The target is the Arp2/3 complex 41 kDa subunit from Rhabditida.

Target sequence: MVQASVSPPVPHWELGIGSIACHAWNKDRTQIAVSPSNNEIHIFEKSGDCWRSIHILTEHDLLITGIDWAPDTNRIVSCSHDKNAFVWTFDPKQGQWKPELVWIRTKSGSNLCKVVTKRK

Starting nanobody, numbered sequentially along the chain: QVQLVESGGGLVQAGGSLRLSCAVSGRTDSISLVGWFRQAPGKEREFVAGIKLIRGSTYVADSAKGRFTISRDNAKNSVYLQMDSLKPEDTALYYCAARKLGVPDRRYLASYYAYWGQGTQVTVSS

Computed backbone of the complex, before any changes:
Amino acid sequence: MVQASVSPPVPHWELGIGSIACHAWNKDRTQIAVSPSNNEIHIFEKSGDCWRSIHILTEHDLLITGIDWAPDTNRIVSCSHDKNAFVWTFDPKQGQWKPELVWIRTKSGSNLCKVVTKRK
Amino acid sequence: QVQLVESGGGLVQAGGSLRLSCAVSGRTDSISLVGWFRQAPGKEREFVAGIKLIRGSTYVADSAKGRFTISRDNAKNSVYLQMDSLKPEDTALYYCAARKLGVPDRRYLASYYAYWGQGTQVTVSS
Repeated sequence: MVQASVSPPVPHWELGIGSIACHAWNKDRTQIAVSPSNNEIHIFEKSGDCWRSIHILTEHDLLITGIDWAPDTNRIVSCSHDKNAFVWTFDPKQGQWKPELVWIRTKSGSNLCKVVTKRK
Repeated sequence: QVQLVESGGGLVQAGGSLRLSCAVSGRTDSISLVGWFRQAPGKEREFVAGIKLIRGSTYVADSAKGRFTISRDNAKNSVYLQMDSLKPEDTALYYCAARKLGVPDRRYLASYYAYWGQGTQVTVSS
């Protein structure tokens, strides 16, 4: 029924994007992962009074339908209409989020992102 | 830190076939997409085909659809461009290029690719 009220995201004009279809905050709410209704996930970090895009995750081919950010592992899960899910782990040596394709047996319509996060 | 080496170019008659190879070495876990570009004399470099390395999605430019196929051999860290039904207008220097993780999905824009091979010449005679 009522999902716990999503914390108001930063308004899309402060991020310089047209809309926010999906989002997830990291543990400390210092970074936000958002998808602007396309196949990309943009990670923004607040720097002073401004938000700055610091990473773009571009492995999906179609609309992103879900994002989750696991607070304990600091991993991001993404799901898409391309019928794929990825787990993203940050590699500090390269300064990049590294995708790993997820193969999960799940029923159609289930919350794939939550299931993948728990298993990882 | 990624190196790309093309091979397989040559001279072929119109209607013939060639298979180009791109051997990818170095930090291959730092790249997301390998693409083929070509440049004919007097023309700008143009996208031909690309393949995402993790899930294997392929993309082929309209000028090559139905004639060219891109594929990957994970065991050899190689990407292939199979070119069939070649036409004289396919004559060009063909380059393999790699795009890093963490950039926008602008697969057709050469400026978004960080690593380039030296190129292999394809010449299609009438």

All structures and binding outcomes here were computed, and none was checked by experiment.

## Round 1: S30Q, I54L and L101D

The predicted effect of combining S30Q, I54L and L101D, one in each CDR, was strongly negative. In the starting nanobody, Ile54 rested on target Pro99, Leu101 lay against target Gln96, Lys98 and Pro99, and Ser30 made only glancing contact. The variant could not be placed reliably. Putting a charge where leucine had packed may have been costly, but the three effects were not separated.

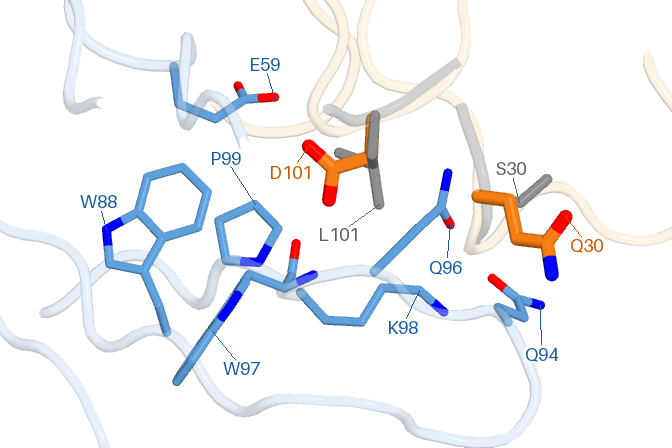
L101D and S30Q are overlaid on the earlier pose near target Gln94, Gln96, Lys98 and Pro99, with old side chains gray, new ones orange and target residues blue. Here and below, any dashes link polar atoms that lie close in one sampled model; the text follows the consensus of the predictions, so the two can differ.

## Round 2: K100I

With K100I in CDR3, the nanobody was predicted to bind far more weakly than the starting design. Its Lys100 had no stable target contact, yet isoleucine left no convincing binding arrangement. The contacts did not explain this.

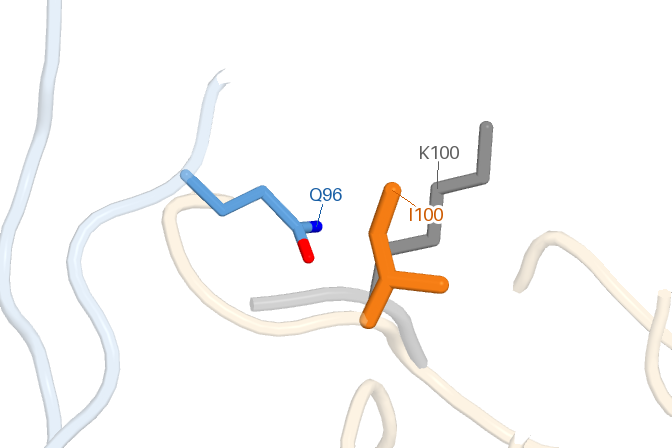
K100I is overlaid on the earlier pose beside target Gln96.

## Round 3: R55L and R99Q

Pairing R55L in CDR2 with R99Q in CDR3 had a large negative predicted effect. Binder Arg55 had formed salt bridges with target Asp61 and Asp82 and leaned on Phe86, while binder Arg99 only grazed target Thr58. No dependable complex emerged, and this round alone could not assign the loss to either mutation.

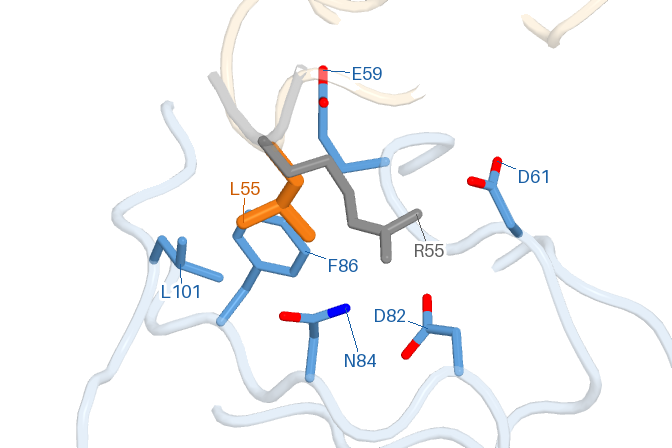
R55L is overlaid on the earlier pose near target Asp61, Asp82 and Phe86.

## Round 4: R55E

R55E alone was predicted to weaken binding greatly, so the starting design remained the current lead. The mutation put a negative charge where the binder's arginine had paired with target Asp61 and Asp82. Repulsion plausibly explained why the variant had no well-defined position on the target.

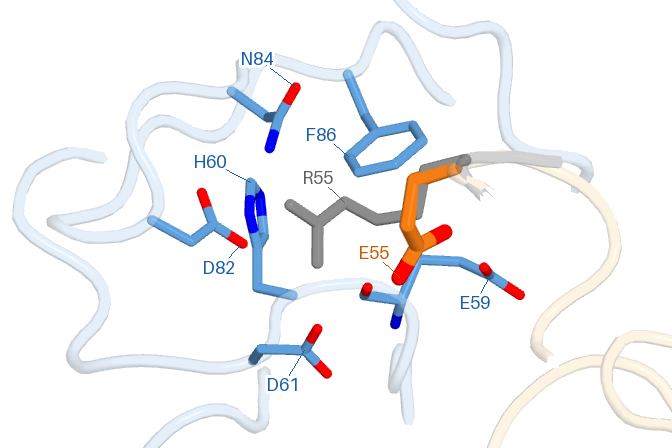
R55E is overlaid on the earlier pose near target Asp61 and Asp82.

## Round 5: S30Y and K100R

The variant carrying S30Y in CDR1 and K100R in CDR3 was predicted to bind more tightly and became the current lead. Where serine had hardly reached the target, binder Tyr30 hydrogen-bonded to target Asp91 and packed against Gln94 and Lys98. Binder Arg100 only brushed target Gln96.

Nearby, binder Arg27 traded packing for a hydrogen bond with target Gln94, binder Asp29 lost its backbone hydrogen bond to target Lys98, and binder Leu101 stopped packing against target Gln96. Tyrosine's broad ring and hydroxyl offered the likelier explanation for the gain, though the mutations came together.

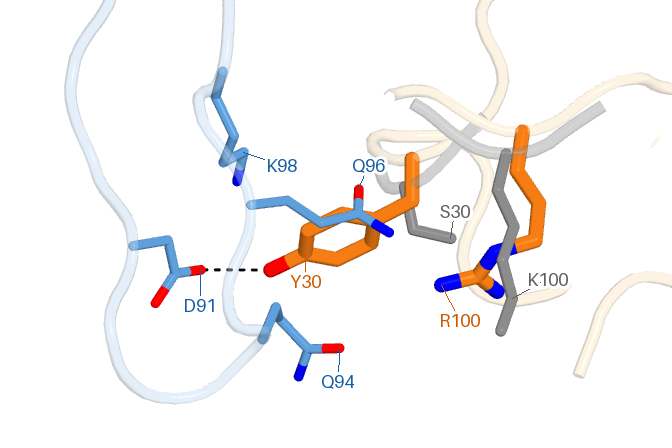
S30Y and K100R are shown with target Asp91, Gln94, Gln96 and Lys98.

## Round 6: Y30Q and P104K

Together, Y30Q and the CDR3 mutation P104K left predicted binding about level with the current lead, and neither was kept. Binder Gln30 lost the bond to target Asp91 and barely reached Gln94. Binder Lys104 sat against target Ile56, as proline had. The hydrogen bond to target Gln94 passed from binder Arg27 to Asp29.

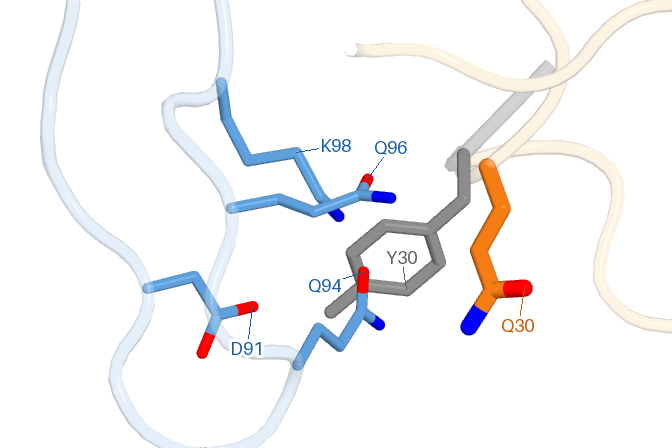
Y30Q is shown with target Asp91, Gln94 and Lys98.

## Round 7: Y30Q

On its own, Y30Q had a negative predicted effect. Glutamine only skimmed target Gln94, Gln96 and Lys98 and made no bond to Asp91. Binder Asp29 gained hydrogen bonds while Arg27 lost its own. This supported a real contribution from Tyr30, and suggested that P104K had offset its loss in round 6, although the contacts did not show how.

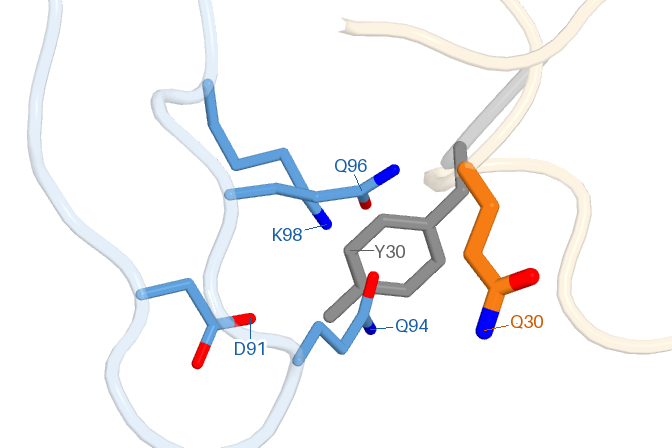
Y30Q appears beside target Asp91, Gln94, Gln96 and Lys98.

## Round 8: I54A and R100K

With I54A and R100K, the nanobody was predicted to bind far more weakly. Binder Ile54 had covered target Pro99, Arg100 had lightly touched target Gln96, and the variant had no reliable placement. Since lysine at position 100 had been tolerated in the starting design, lost hydrophobic bulk at 54 was the more probable cause.

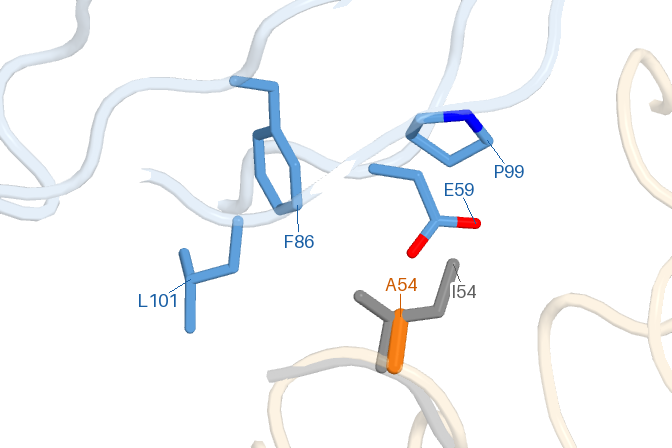
I54A is overlaid on the earlier pose near target Phe86, Pro99 and Leu101.

## Round 9: R100V

The predicted effect of R100V was strongly negative. Valine made no lasting target contact, and losses appeared in other loops: binder Tyr30 stopped packing against target Lys98, and binder Arg27 and Lys52 lost hydrogen bonds to target Gln94 and the Thr58 backbone, respectively. Taken with K100I, this suggested that a long, positive side chain supports the interface indirectly, or that β-branching distorts CDR3.

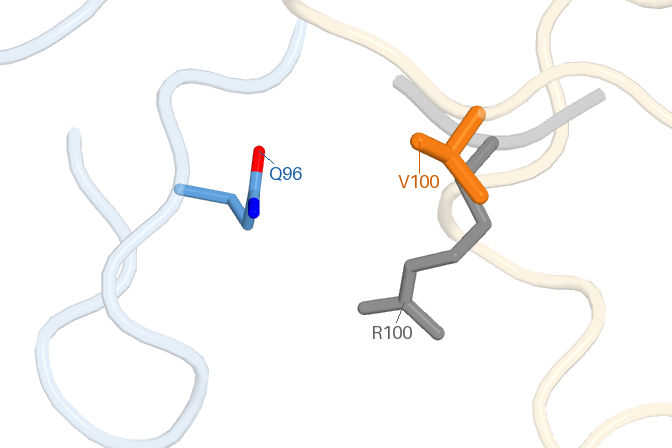
R100V is shown beside target Gln96.

## Round 10: R55L

R55L alone had a positive predicted effect and joined the current lead. By this stage the binder's arginine formed a salt bridge with target Asp61 and lay against Asp82 and Asn84. Leucine instead settled against target His60, Asn84, Phe86 and Leu101, and binder Ile54 also gained contact with target Phe86.

A better fit to this partly hydrophobic patch apparently outweighed the salt bridge and the contacts lost by binder Arg27, Lys52 and Tyr59. The result cast suspicion on R99Q in round 3, though the surrounding sequence had changed since then.

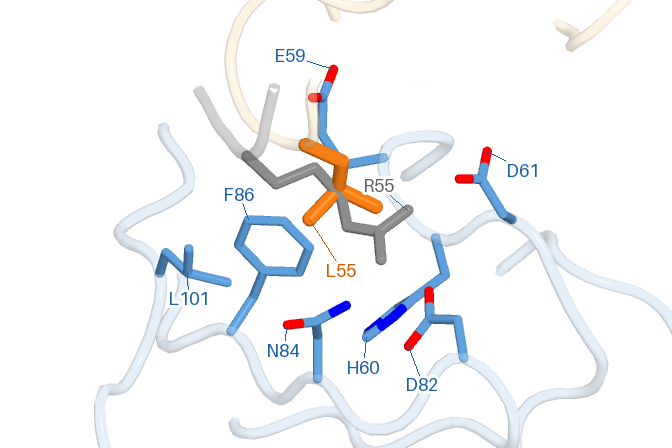
R55L is shown among target His60, Asn84, Phe86 and Leu101.

## Round 11: V103G

V103G in CDR3 was predicted to be roughly neutral and was not adopted. Glycine kept the backbone hydrogen bond to target Thr58 and added a main-chain bond with target Ile56. Binder Ser32 gained a hydrogen bond to target Glu59, but binder Ile54 lost its packing against target Pro99, so the changes may have cancelled.

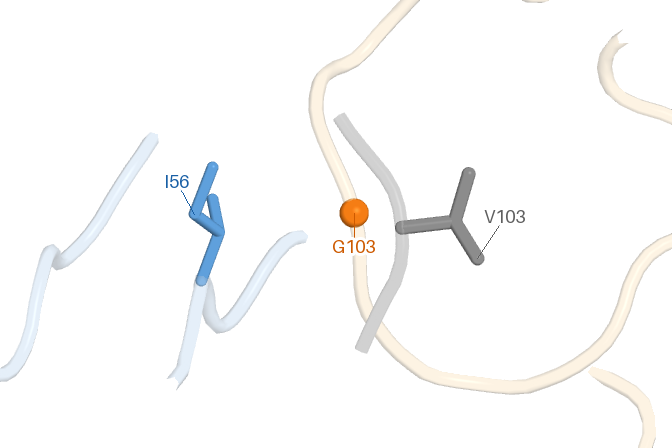
V103G is shown beside target Ile56.

## Round 12: R27K and D105S

Combining R27K in CDR1 with D105S in CDR3 gave much weaker predicted binding. Binder Arg27 had scarcely touched target Gln94, whereas binder Asp105 had hydrogen-bonded to target Asn39, made a backbone hydrogen bond with Glu40 and rested on Thr58. The variant gave no trustworthy complex. Those contacts made D105S the likelier cause, without isolating it.

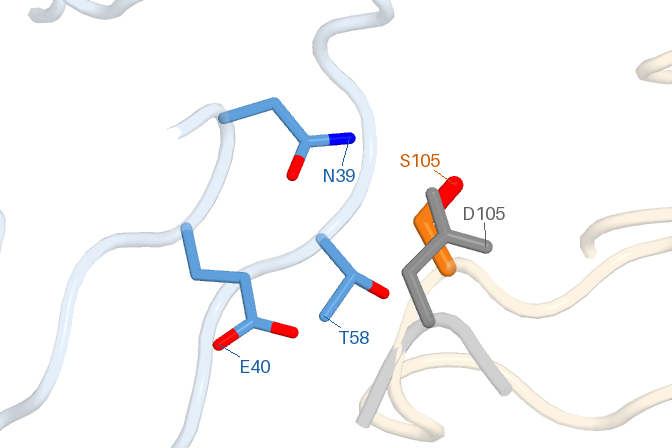
D105S is shown with target Asn39, Glu40 and Thr58.

## Round 13: S32T

Predicted binding was essentially unchanged by S32T in CDR1, and serine was retained. Threonine's extra methyl group turned a light touch on target Glu59 into packing, with no evident benefit.

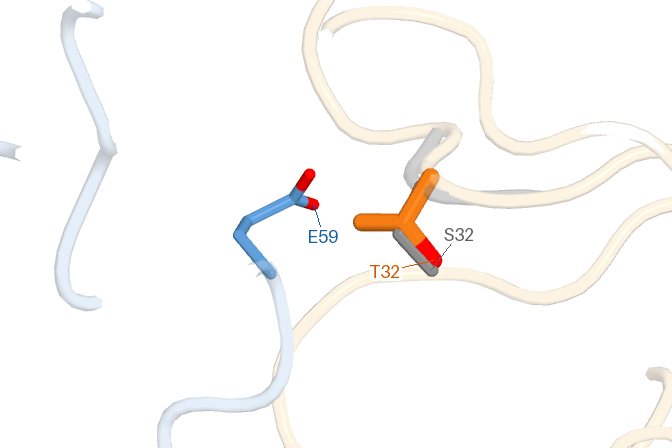
S32T is shown beside target Glu59.

## Round 14: L33I, V103G and Y108D

With L33I in CDR1 and V103G and Y108D in CDR3, the nanobody was predicted to bind more tightly, and all three entered the current lead. Binder Gly103 again added a main-chain bond with target Ile56 while keeping the bond to Thr58. Binder Ser32 hydrogen-bonded to target Glu59, and binder Asp105 gained packing against target Glu40.

Binder positions 33 and 108 had no persistent target contact before or after. Because V103G alone had been neutral, one or both probably helped indirectly, perhaps through loop shape.

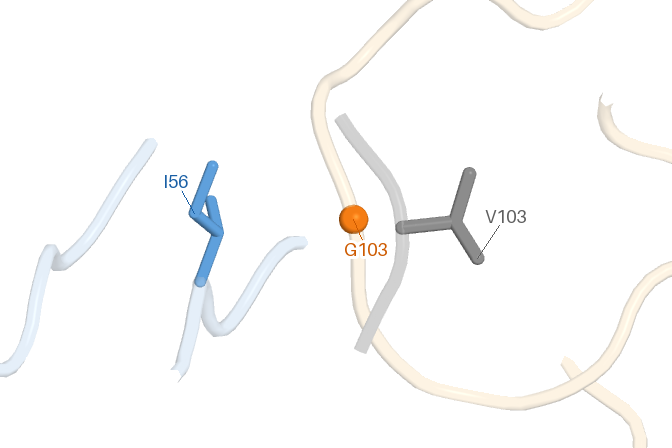
V103G appears next to target Ile56.

## Round 15: L55H

For L55H, the predicted effect was large and negative. Binder Leu55 had nestled against target Asn84, Phe86 and Leu101, and histidine left the complex poorly defined. Its rigid, polar ring may have offered neither leucine's hydrophobic fit nor arginine's reach to the target's acidic residues.

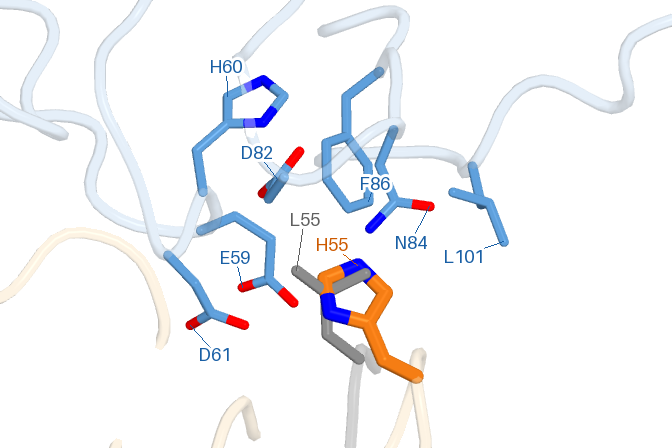
L55H is shown among target Asn84, Phe86 and Leu101.

## Round 16: L55I, L101R and D105R

The variant with L55I, L101R and D105R was predicted to bind far more weakly and was dropped. It altered binder Leu55 at the target Phe86 patch, binder Leu101 against target Glu59 and Pro99, and binder Asp105 beside target Asn39 and Glu40. No credible placement remained. Changed branching, a charge at a packing site or the charge reversal could each have contributed.

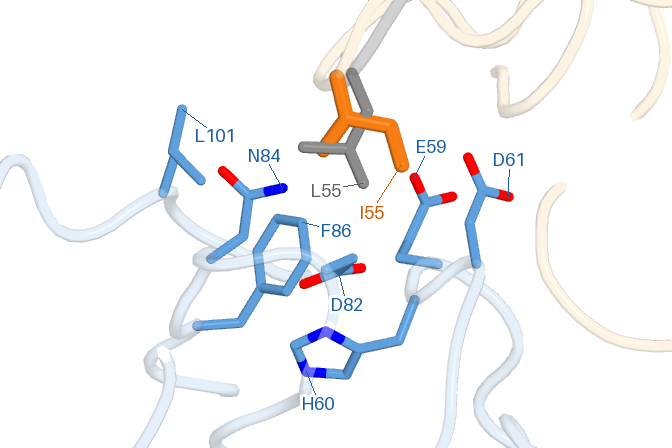
L55I is shown among target Asn84, Phe86 and Leu101.

## The resulting design

The best design came from round 14 and carried S30Y, L33I, R55L, K100R, V103G and Y108D. It was predicted to bind far more tightly than the start, with a confidently modelled interface.

Final sequence: QVQLVESGGGLVQAGGSLRLSCAVSGRTDYISIVGWFRQAPGKEREFVAGIKLILGSTYVADSAKGRFTISRDNAKNSVYLQMDSLKPEDTALYYCAARRLGGPDRRDLASYYAYWGQGTQVTVSS

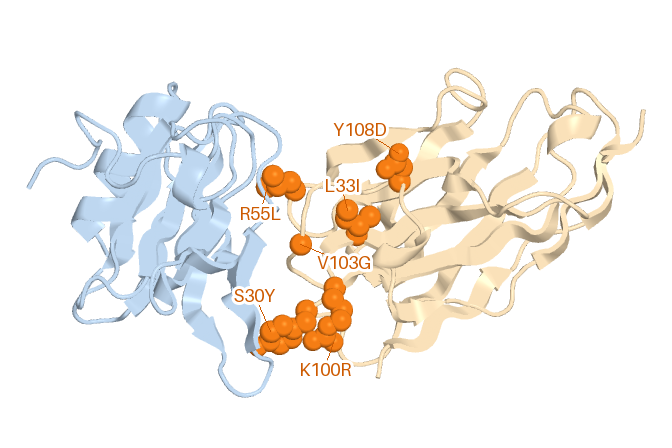
The whole final complex is shown with the target pale blue, the binder pale orange and side chains that differ from the start as orange spheres.

## What this target wants from a binder

The predictions favored a hydrophobic center, with binder Ile54 and Leu55 covering target Phe86 and Leu101, and binder Ile54 and Leu101 meeting target Pro99. They also favored tyrosine at binder position 30, reaching target Asp91 and lying along Gln94, Gln96 and Lys98. Position 100 fared best with a long, basic side chain, and the final Arg100 hydrogen-bonded to target Gln94. Single mutations backed the preferences at 30, 55 and 100.

Polar contacts surrounded this center, though none was tested alone: binder Asp29 with target Lys98, binder Lys52 and Ser57 with target Asp61, and binder Asp105 with target Asn39 and Glu40. Binder positions 32 and 103, and possibly 104, allowed some variation.

The predictions disfavored glutamate or histidine at binder position 55, isoleucine or valine at 100, and glutamine in place of Tyr30. Shrinking binder Ile54, charging its Leu101, or replacing its Arg99 or Asp105 also looked risky, but that evidence came only from combined mutations.